Redesigning a helical minibinder against a DUF3219 family protein

The target is a DUF3219 family protein from Metabacillus, and the binder is a small helical protein. Every structure and every outcome described here comes from a computer model's prediction; none of it has been measured in the lab.

Target sequence: MKMINEIIINDTILPIKDYKQDGKAGKLQISVKFNVSSDQYHDMTTMLYKDKFSIKVPQKNLLFEAKITQYATSITNLYKKEQVGVFKVTFTER
Starting binder sequence: NEEEEEEELKRLFEIMKKLAKDEPDLEEIRKELIQLIKIMIKYLSEKGADGYAAFLEDIGKRARRARDKVSFYIMLNAVLYAFKSAVEELKKQQ

Predicted complex (target, then binder):
Amino acid sequence: MKMINEIIINDTILPIKDYKQDGKAGKLQISVKFNVSSDQYHDMTTMLYKDKFSIKVPQKNLLFEAKITQYATSITNLYKKEQVGVFKVTFTER
Amino acid sequence: NEEEEEEELKRLFEIMKKLAKDEPDLEEIRKELIQLIKIMIKYLSEKGADGYAAFLEDIGKRARRARDKVSFYIMLNAVLYAFKSAVEELKKQQ
């Protein structure tokens, strides 16, 4: 069984730890978890602030336009440097 | 100053805690977030961080129209890490 280990969001390649795919009401949903180092939190949260996403999953030959329907982070200490946050994001086909 | 920065981040974190409840009061959260964003914009503008202030202004406009929990998570994280990044950059200029 091959692990799905990357996603491409608006041409940004992102390594991912978890990948779940399902369908809801005939629409594709992809849930992913990924690590973000603390010096990249602003860049990542700014990228995710967009309303529309072009999602590619090359290992599944998937390409679709999406919106975010789930968004969670595990960040616990804002003042520690070199902290790694875990982001969990669900992209749903528009 | 550092005390003002910490107080504003603490207030933002308290808003995030309210949003994490099972049935959050989104109107209360909207009002609190918009209030806090105004304070942060004034602080950043007075210190010359105009790009960050403009970004927070855009988030404030979106907050007036947001209607679901996920949108508030996206906005709150965008505000948090933009403000934190701005504060870090201001410290490097001192």
């Amino acid at each position: 069984m091959k692990m799905i280990n990357e996603i491409i969001i608006n041409d940004t390649i992102l390594p991912i730890k978890d990948y779940k795919q399902d369908g809801k009401a005939g629409k594709l949903q992809i849930s992913v978890k990924f690590n973000v180092s603390s010096d990249q939190y602003h860049d990542m949260t700014t990228m995710l602030y967009k309303d529309k996403f072009s999602i590619k999953v090359p290992q599944k030959n998937l390409l679709f336009e999406a919106k975010i329907t789930q968004y969670a982070t595990s960040i616990t200490n804002l003042y520690k440097k070199e902290q790694v946050g875990v982001f969990k994001v669900t992209f749903t086909e528009r | 100053n550092e005390e003002e920065e910490e107080e504003e981040l603490k207030r933002l974190f308290e808003i995030m805690k309210k949003l994490a409840k099972d049935e959050p009061d989104l109107e209360e959260i909207r009002k609190e977030l918009i209030q806090l964003i105004k304070i942060m914009i004034k602080y950043l503008s007075e210190k010359g961080a105009d790009g960050y202030a403009a970004f927070l202004e855009d988030i404030g406009k979106r907050a007036r129209r947001a209607r679901d929990k996920v949108s508030f998570y996206i906005m709150l994280n965008a505000v948090l890490y933009a403000f934190k990044s701005a504060v870090e950059e201001l410290k490097k200029q001192q």

What happens when a small residue in the middle of the interface becomes a large aromatic one? The mutation is A78F, on the binder's helix 4, where A78 packs against the target's Y49. Predicted binding is strongly reduced, so the starting design remains the best design so far. The model no longer settles on a confident placement for the binder, so no new contacts can be read. A likely reason is size: a phenylalanine ring needs far more room than a methyl group.

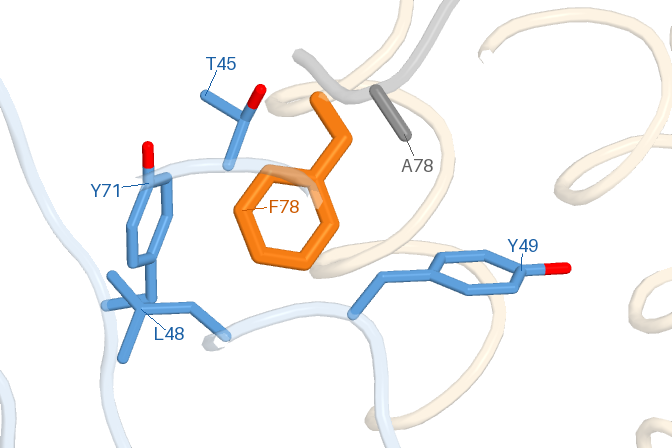
A78F in close-up, with the old side chain in gray, the new one in orange and the target's T45, L48, Y49 and Y71 in blue. Only one of the repeated predictions is pictured each time, with dashes for its possible hydrogen bonds; only those that persist from model to model count as bonds in the text.

Can a leucine at the edge of the site be trimmed by one carbon? In L80V, the binder's L80 on helix 4, which packs on the target's L78, becomes valine. The predicted effect is strongly negative. V80 still reaches the target's L78, but the neighboring binder residue Y81 loses its own contact there. The shorter side chain probably fills this greasy patch less well.

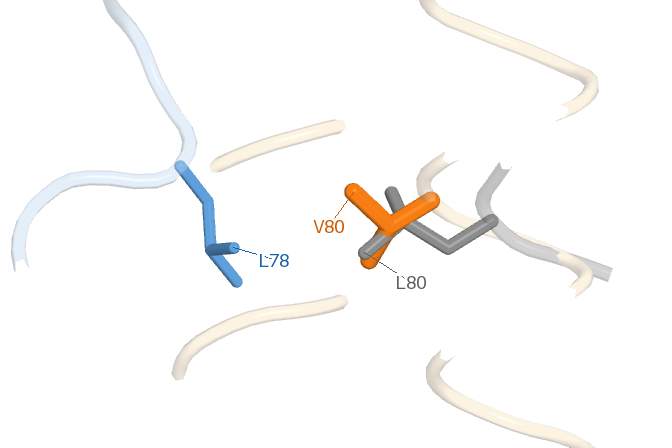
L80V in close-up, beside the target's L78.

Could more hydrophobic surface replace two polar contacts? The variant D58F/K84M changes both at once. On the binder's helix 3, D58 hydrogen-bonds to the target's Y49; on helix 4, K84 hydrogen-bonds to the backbone of the target's L78 and packs on that residue. The variant is expected to be a much weaker binder, with no reliable pose. Neither new side chain can make the hydrogen bond its predecessor made, which may be part of the cost, though the pair can't be separated.

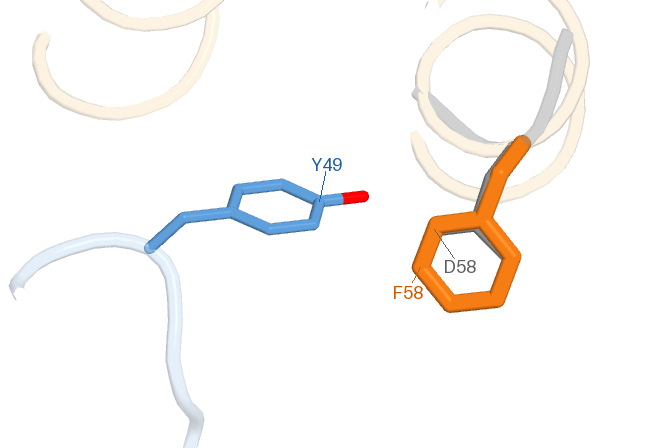
D58F in close-up, laid onto the earlier design's pose, near the target's Y49.

How does the binder respond to F13M/I59P? F13 on helix 1 packs on the target's L78, and I59 on helix 3 packs on the target's Y49. The pair is predicted to be highly deleterious, and the interface can't be modelled with confidence. Proline in the middle of a helix usually disrupts it, so I59P is a plausible culprit, but F13M was never tried alone and can't be cleared.

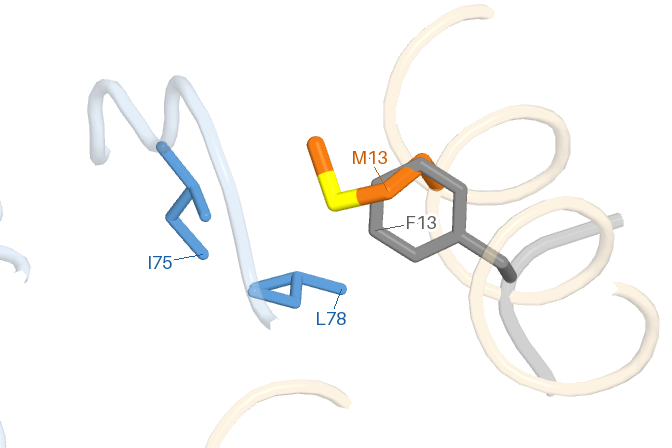
F13M in close-up, near the target's I75 and L78.

If L80 isn't shortened but enlarged, what follows? L80F puts an aromatic ring where the binder's leucine packs on the target's L78. Predicted binding is essentially unchanged, and the starting design stays in place. F80 keeps the contact with L78, yet the surroundings rearrange: the binder's Y81 loses the target's I75 and L78, and K84 loses its hydrogen bond to the L78 backbone. The bulkier hydrophobic group may make up for those losses, but the contacts alone don't settle it.

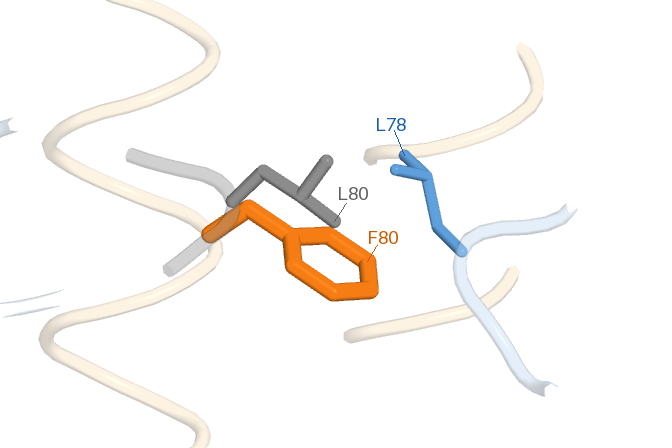
L80F in close-up, beside the target's L78.

Is there room for larger rings at two neighboring helix 4 positions? The variant is N77H/Y81W. The binder's N77 packs on the target's T45 and Y71, while Y81 spreads over Y41, H42, T45, I75 and L78. This variant is predicted to be a weaker binder. H77 gains a hydrogen bond to the target's Y71 and touches T73, and W81 keeps most of the old tyrosine contacts, but neither binder residue now packs on T45. That lost contact may matter, though the two mutations can't be told apart.

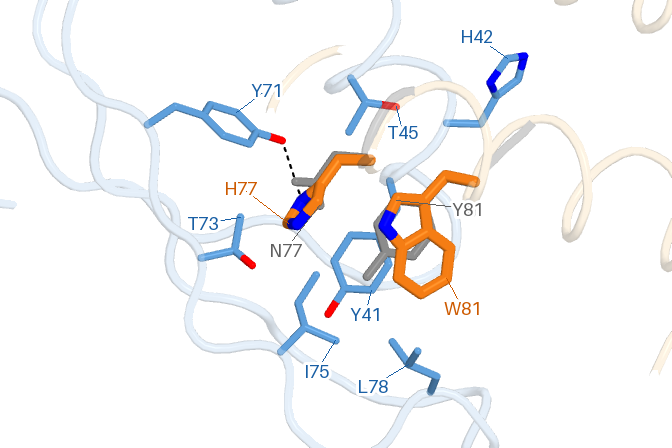
N77H and Y81W in close-up, with the target's Y41, H42, T45, Y71, T73, I75 and L78.

Will a different positive charge and a smaller polar group do the same jobs? In R62K/N77S, the binder's R62 on helix 3 starts with a hydrogen bond to the backbone of the target's Y49, packing on that same tyrosine, and a salt bridge with D51. N77 packs on the target's T45 and Y71. Predicted binding drops sharply, and the pose becomes uncertain. Lysine keeps the charge but not arginine's broad, flat end, and serine is smaller than asparagine; either change could contribute.

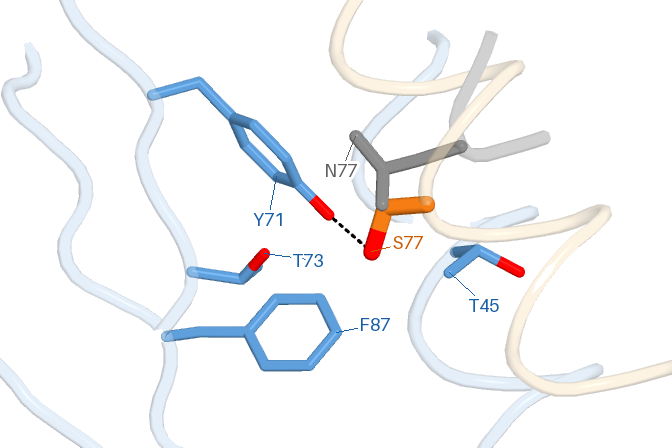
N77S in close-up, with the target's T45, Y71 and T73.

What if A78 gains just one hydroxyl group? A78S is a tiny change to the binder residue that packs on the target's Y49. Its predicted effect is nonetheless strongly negative. S78 makes only marginal contact with the target's T45 and Y49, even though the binder's N77 picks up a hydrogen bond to T73. A polar group in a spot that favors plain packing is a reasonable explanation.

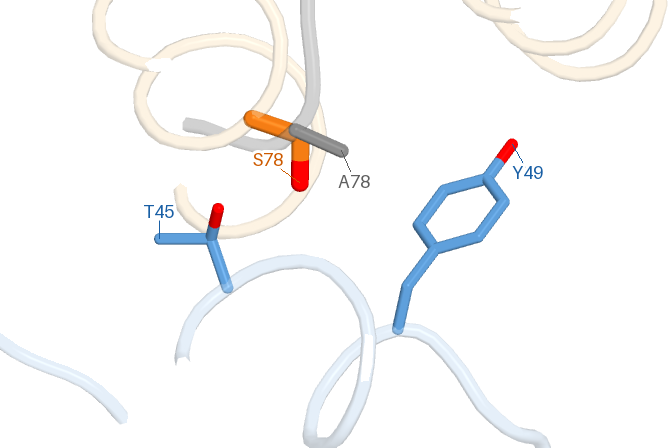
A78S in close-up, with the target's T45 and Y49.

Does one extra carbon help at the far end of the site? V70I enlarges a helix 4 residue of the binder that packs on the target's I68 and T69. The variant is expected to be a far weaker binder. Oddly, I70 touches more of the target than V70 did, adding Q70 and Y71 to the original pair. The contacts don't explain the result; slight crowding is possible, but that is a guess.

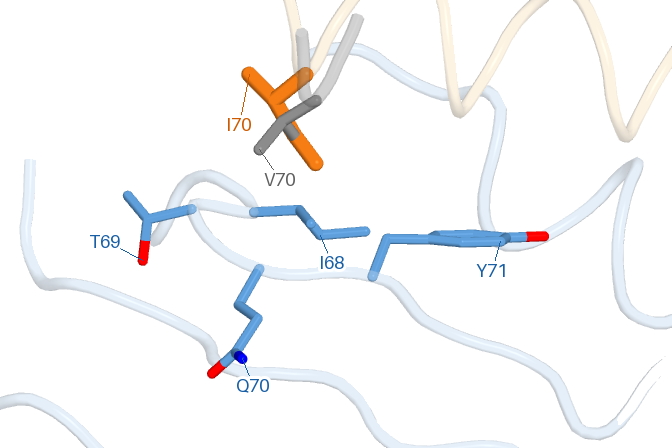
V70I in close-up, with the target's I68, T69, Q70 and Y71.

How much do an arginine and a tyrosine hydroxyl contribute? R62A/Y81F removes the binder's R62, with its hydrogen bond to the Y49 backbone and its salt bridge to the target's D51, and strips the hydroxyl from Y81, which covers Y41, H42, T45, I75 and L78. The combination is predicted to be deleterious. The binder shifts on the target: A62 still packs on Y49, but F81 now touches Y41, L78 and Y79, and the binder's F13 and Y52 lose their contacts. Alanine can't replace arginine's charge or hydrogen bond, a likely factor, but the variant doesn't isolate it.

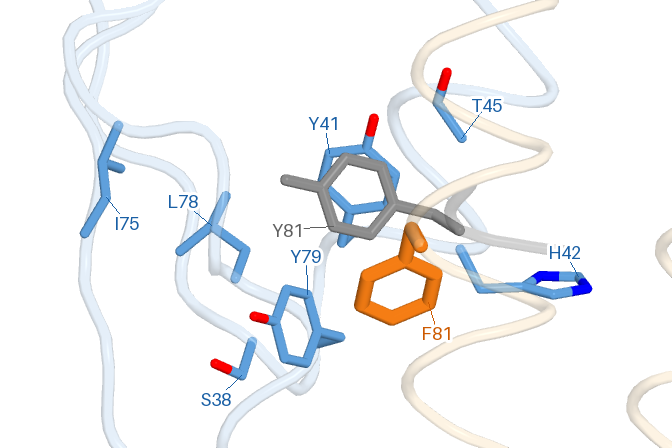
Y81F in close-up, with the target's Y41, H42, T45, I75, L78 and Y79.

Can position 81 carry a positive charge while position 70 takes an aromatic ring? In V70Y/Y81R, the binder's V70 gives up its packing on the target's I68 and T69, and Y81 its wide contact with Y41, H42, T45, I75 and L78. Predicted binding is greatly reduced, with no dependable pose. Arginine brings charge to a largely hydrophobic and aromatic surface, and tyrosine is much bulkier than valine, so both are suspects.

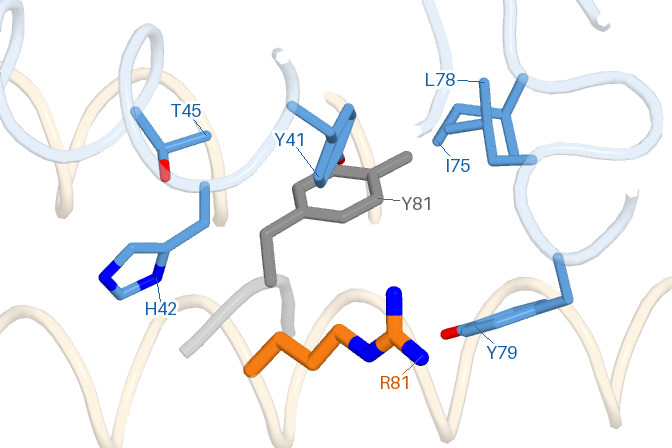
Y81R in close-up, with the target's Y41, H42, T45, I75, L78 and Y79.

What becomes of the interface if two of its aromatic rings go at once? F13L/Y81S replaces the binder's F13, which packs on the target's L78, and Y81, which packs on Y41, H42, T45, I75 and L78. Predicted binding is improved, and this variant becomes the best design so far. L13 packs on the target's T76 and Y79, while S81 hydrogen-bonds to H42 and T45 and still touches Y41. There are losses too, including the salt bridge between the binder's R62 and the target's D51. The new hydrogen bonds may help, but the gain belongs to the pair.

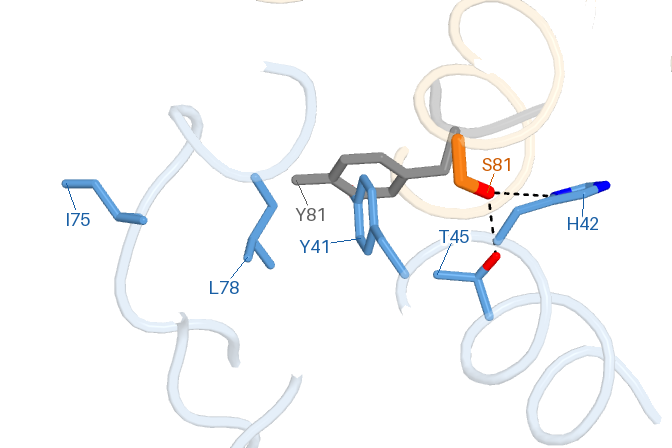
Y81S in close-up, with the target's Y41, H42, T45, I75 and L78.

With serine now at position 81, would an acidic side chain work there? S81E replaces the binder residue that packs on the target's Y41, H42 and T45 and hydrogen-bonds to the last two. The mutation is predicted to be strongly deleterious, and the model offers no trustworthy placement. A full negative charge is probably costly to bury among these neighbors, where the small neutral serine was accepted.

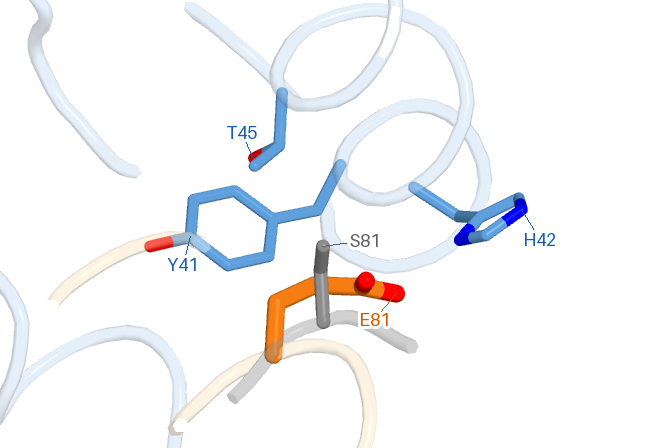
S81E in close-up, with the target's Y41, H42 and T45.

How do two more polar side chains fare on the same helix? Y73N/A78E changes binder residues that touch the target only lightly in the best design so far: Y73 brushes the target's Y71, and A78 brushes T45 and Y49. Even so, predicted binding falls steeply and the pose is lost. Glutamate is both larger than alanine and charged, which probably suits this tight spot poorly, but Y73N may share the blame.

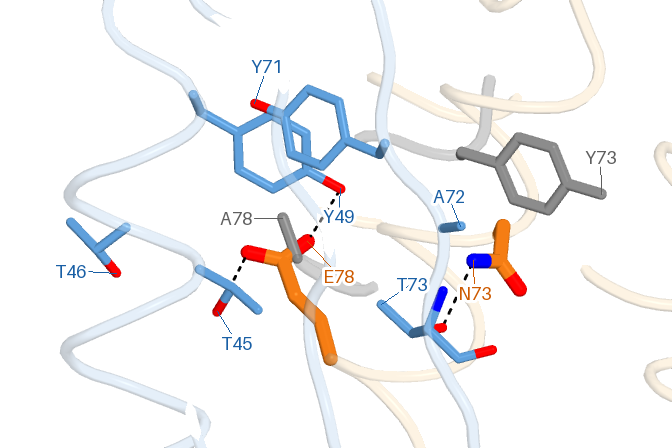
Y73N and A78E in close-up, with the target's T45, T46, Y49, Y71 and T73.

Asparagine and aspartate have nearly the same shape, so does the swap matter? In N77D, the binder's N77 begins with a hydrogen bond to the target's Y41 and packing on Y71. The variant is expected to be a much weaker binder. On paper the contacts look richer: D77 hydrogen-bonds to both Y41 and Y71 and packs on T45 as well, and the R62 salt bridge to the target's D51 returns. Contacts therefore don't account for the drop. The added negative charge is the obvious difference, and may be the cause.

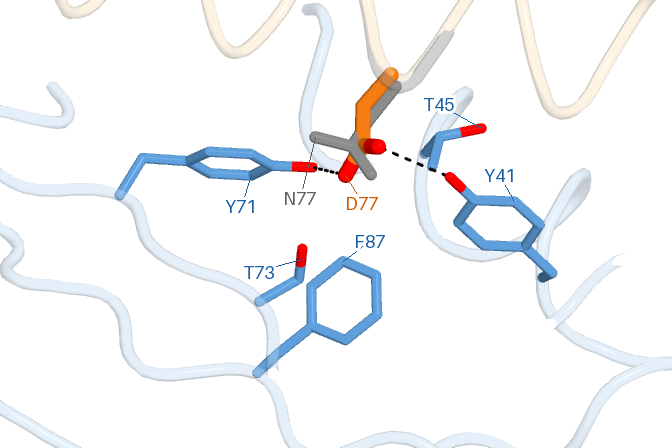
N77D in close-up, with the target's Y41, T45, Y71 and T73.

Can a flexible side chain stand in for a branched one? I74M alters a helix 4 residue of the binder that packs on the target's Y49, I68 and Y71. The predicted effect is strongly negative, and no clear pose emerges. Both side chains are hydrophobic, so greasiness alone isn't enough here; methionine's longer, floppier shape may fit less well.

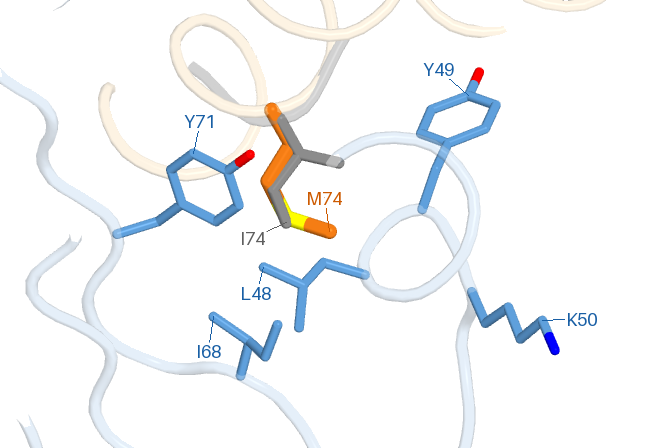
I74M in close-up, with the target's L48, Y49, I68 and Y71.

What does a phenylalanine do in place of the serine at 81? S81F gives up the binder's hydrogen bonds to the target's H42 and T45 while offering a large ring to the same area. Predicted binding is improved again, and this variant is the new best design so far. F81 packs on Y41, H42, T45, I75 and L78, the same five target residues the original tyrosine covered. Elsewhere, the binder's L13 returns to L78, Y52 to H42 and F55 to T46. Broad hydrophobic contact probably outweighs the lost hydrogen bonds.

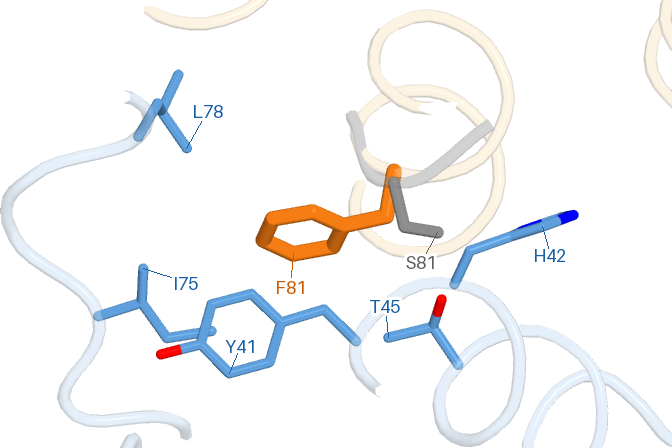
S81F in close-up, with the target's Y41, H42, T45, I75 and L78.

Does a residue outside the interface have any influence? L90I reshapes a side chain near the end of the binder's helix 4 that has no steady contact with the target. The mutation is predicted to be neutral, and the best design so far is kept. I90 doesn't reach the target either, and the only change is a small one at the binder's V70, which trades the target's I68 for Q70. A swap between similar hydrophobic residues away from the target would be expected to matter little.

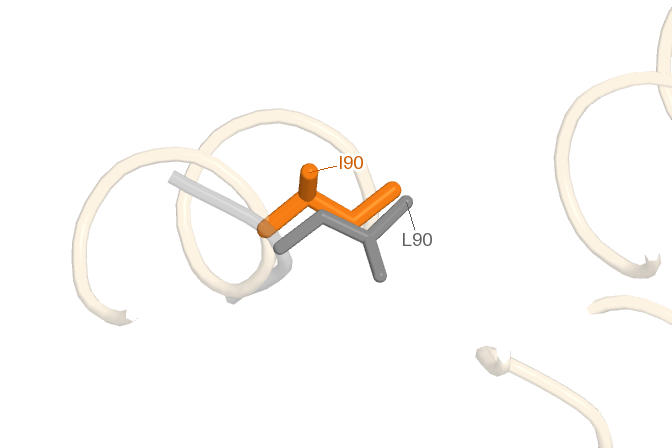
L90I in close-up, with no target residue near enough to be drawn.

Finally, can histidine replace R62 while methionine replaces the new phenylalanine? In R62H/F81M, the binder's R62 hydrogen-bonds to the backbone of the target's Y49 and packs on it, and F81 covers Y41, H42, T45, I75 and L78. Predicted binding is severely reduced, and the pose is no longer confident. Methionine is hydrophobic but lacks a ring, and histidine is shorter than arginine; the result can't be assigned to either one.

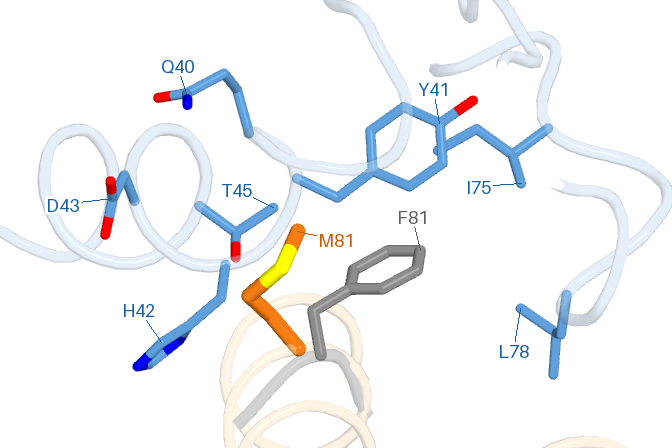
F81M in close-up, laid onto the earlier design's pose, with the target's Y41, H42, T45, I75 and L78.

The best design overall is therefore the one carrying F13L and Y81F relative to the start, and it is predicted to bind far better than the starting design.

Final binder sequence: NEEEEEEELKRLLEIMKKLAKDEPDLEEIRKELIQLIKIMIKYLSEKGADGYAAFLEDIGKRARRARDKVSFYIMLNAVLFAFKSAVEELKKQQ

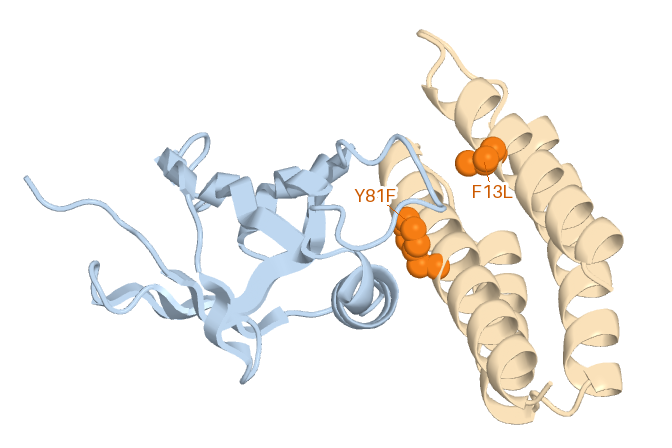
The whole final complex, with the target in pale blue, the binder in pale orange and the side chains that differ from the start as orange spheres.

What does this target seem to want? The predictions favor a broad aromatic side chain at binder position 81, lying over the target's Y41, H42, T45, I75 and L78. Phenylalanine does best in the final setting, serine is a workable stopgap alongside F13L, and glutamate is strongly disfavored. Arginine, tryptophan and methionine also fared poorly there, but only alongside other mutations.

Facing the target's Y49, position 78 should stay alanine: both a larger ring and a single added hydroxyl are predicted to hurt badly. Position 74 favors isoleucine over methionine, and position 70 favors valine over even isoleucine. Position 80, against the target's L78, accepts leucine or phenylalanine but not the smaller valine. Position 77 favors neutral asparagine over aspartate, even when the contacts look good.

The polar contacts at the rim look worth keeping: D58 with the target's Y49, R62 with the Y49 backbone, and K84 with the L78 backbone. Every variant that replaced one of them is predicted to be worse, though always with a second mutation present. Leucine at position 13 belongs to the final design, but its own share of the gain is unknown. Overall, the predictions favor snug hydrophobic packing on helix 4, and advise against adding charge or bulk at its center.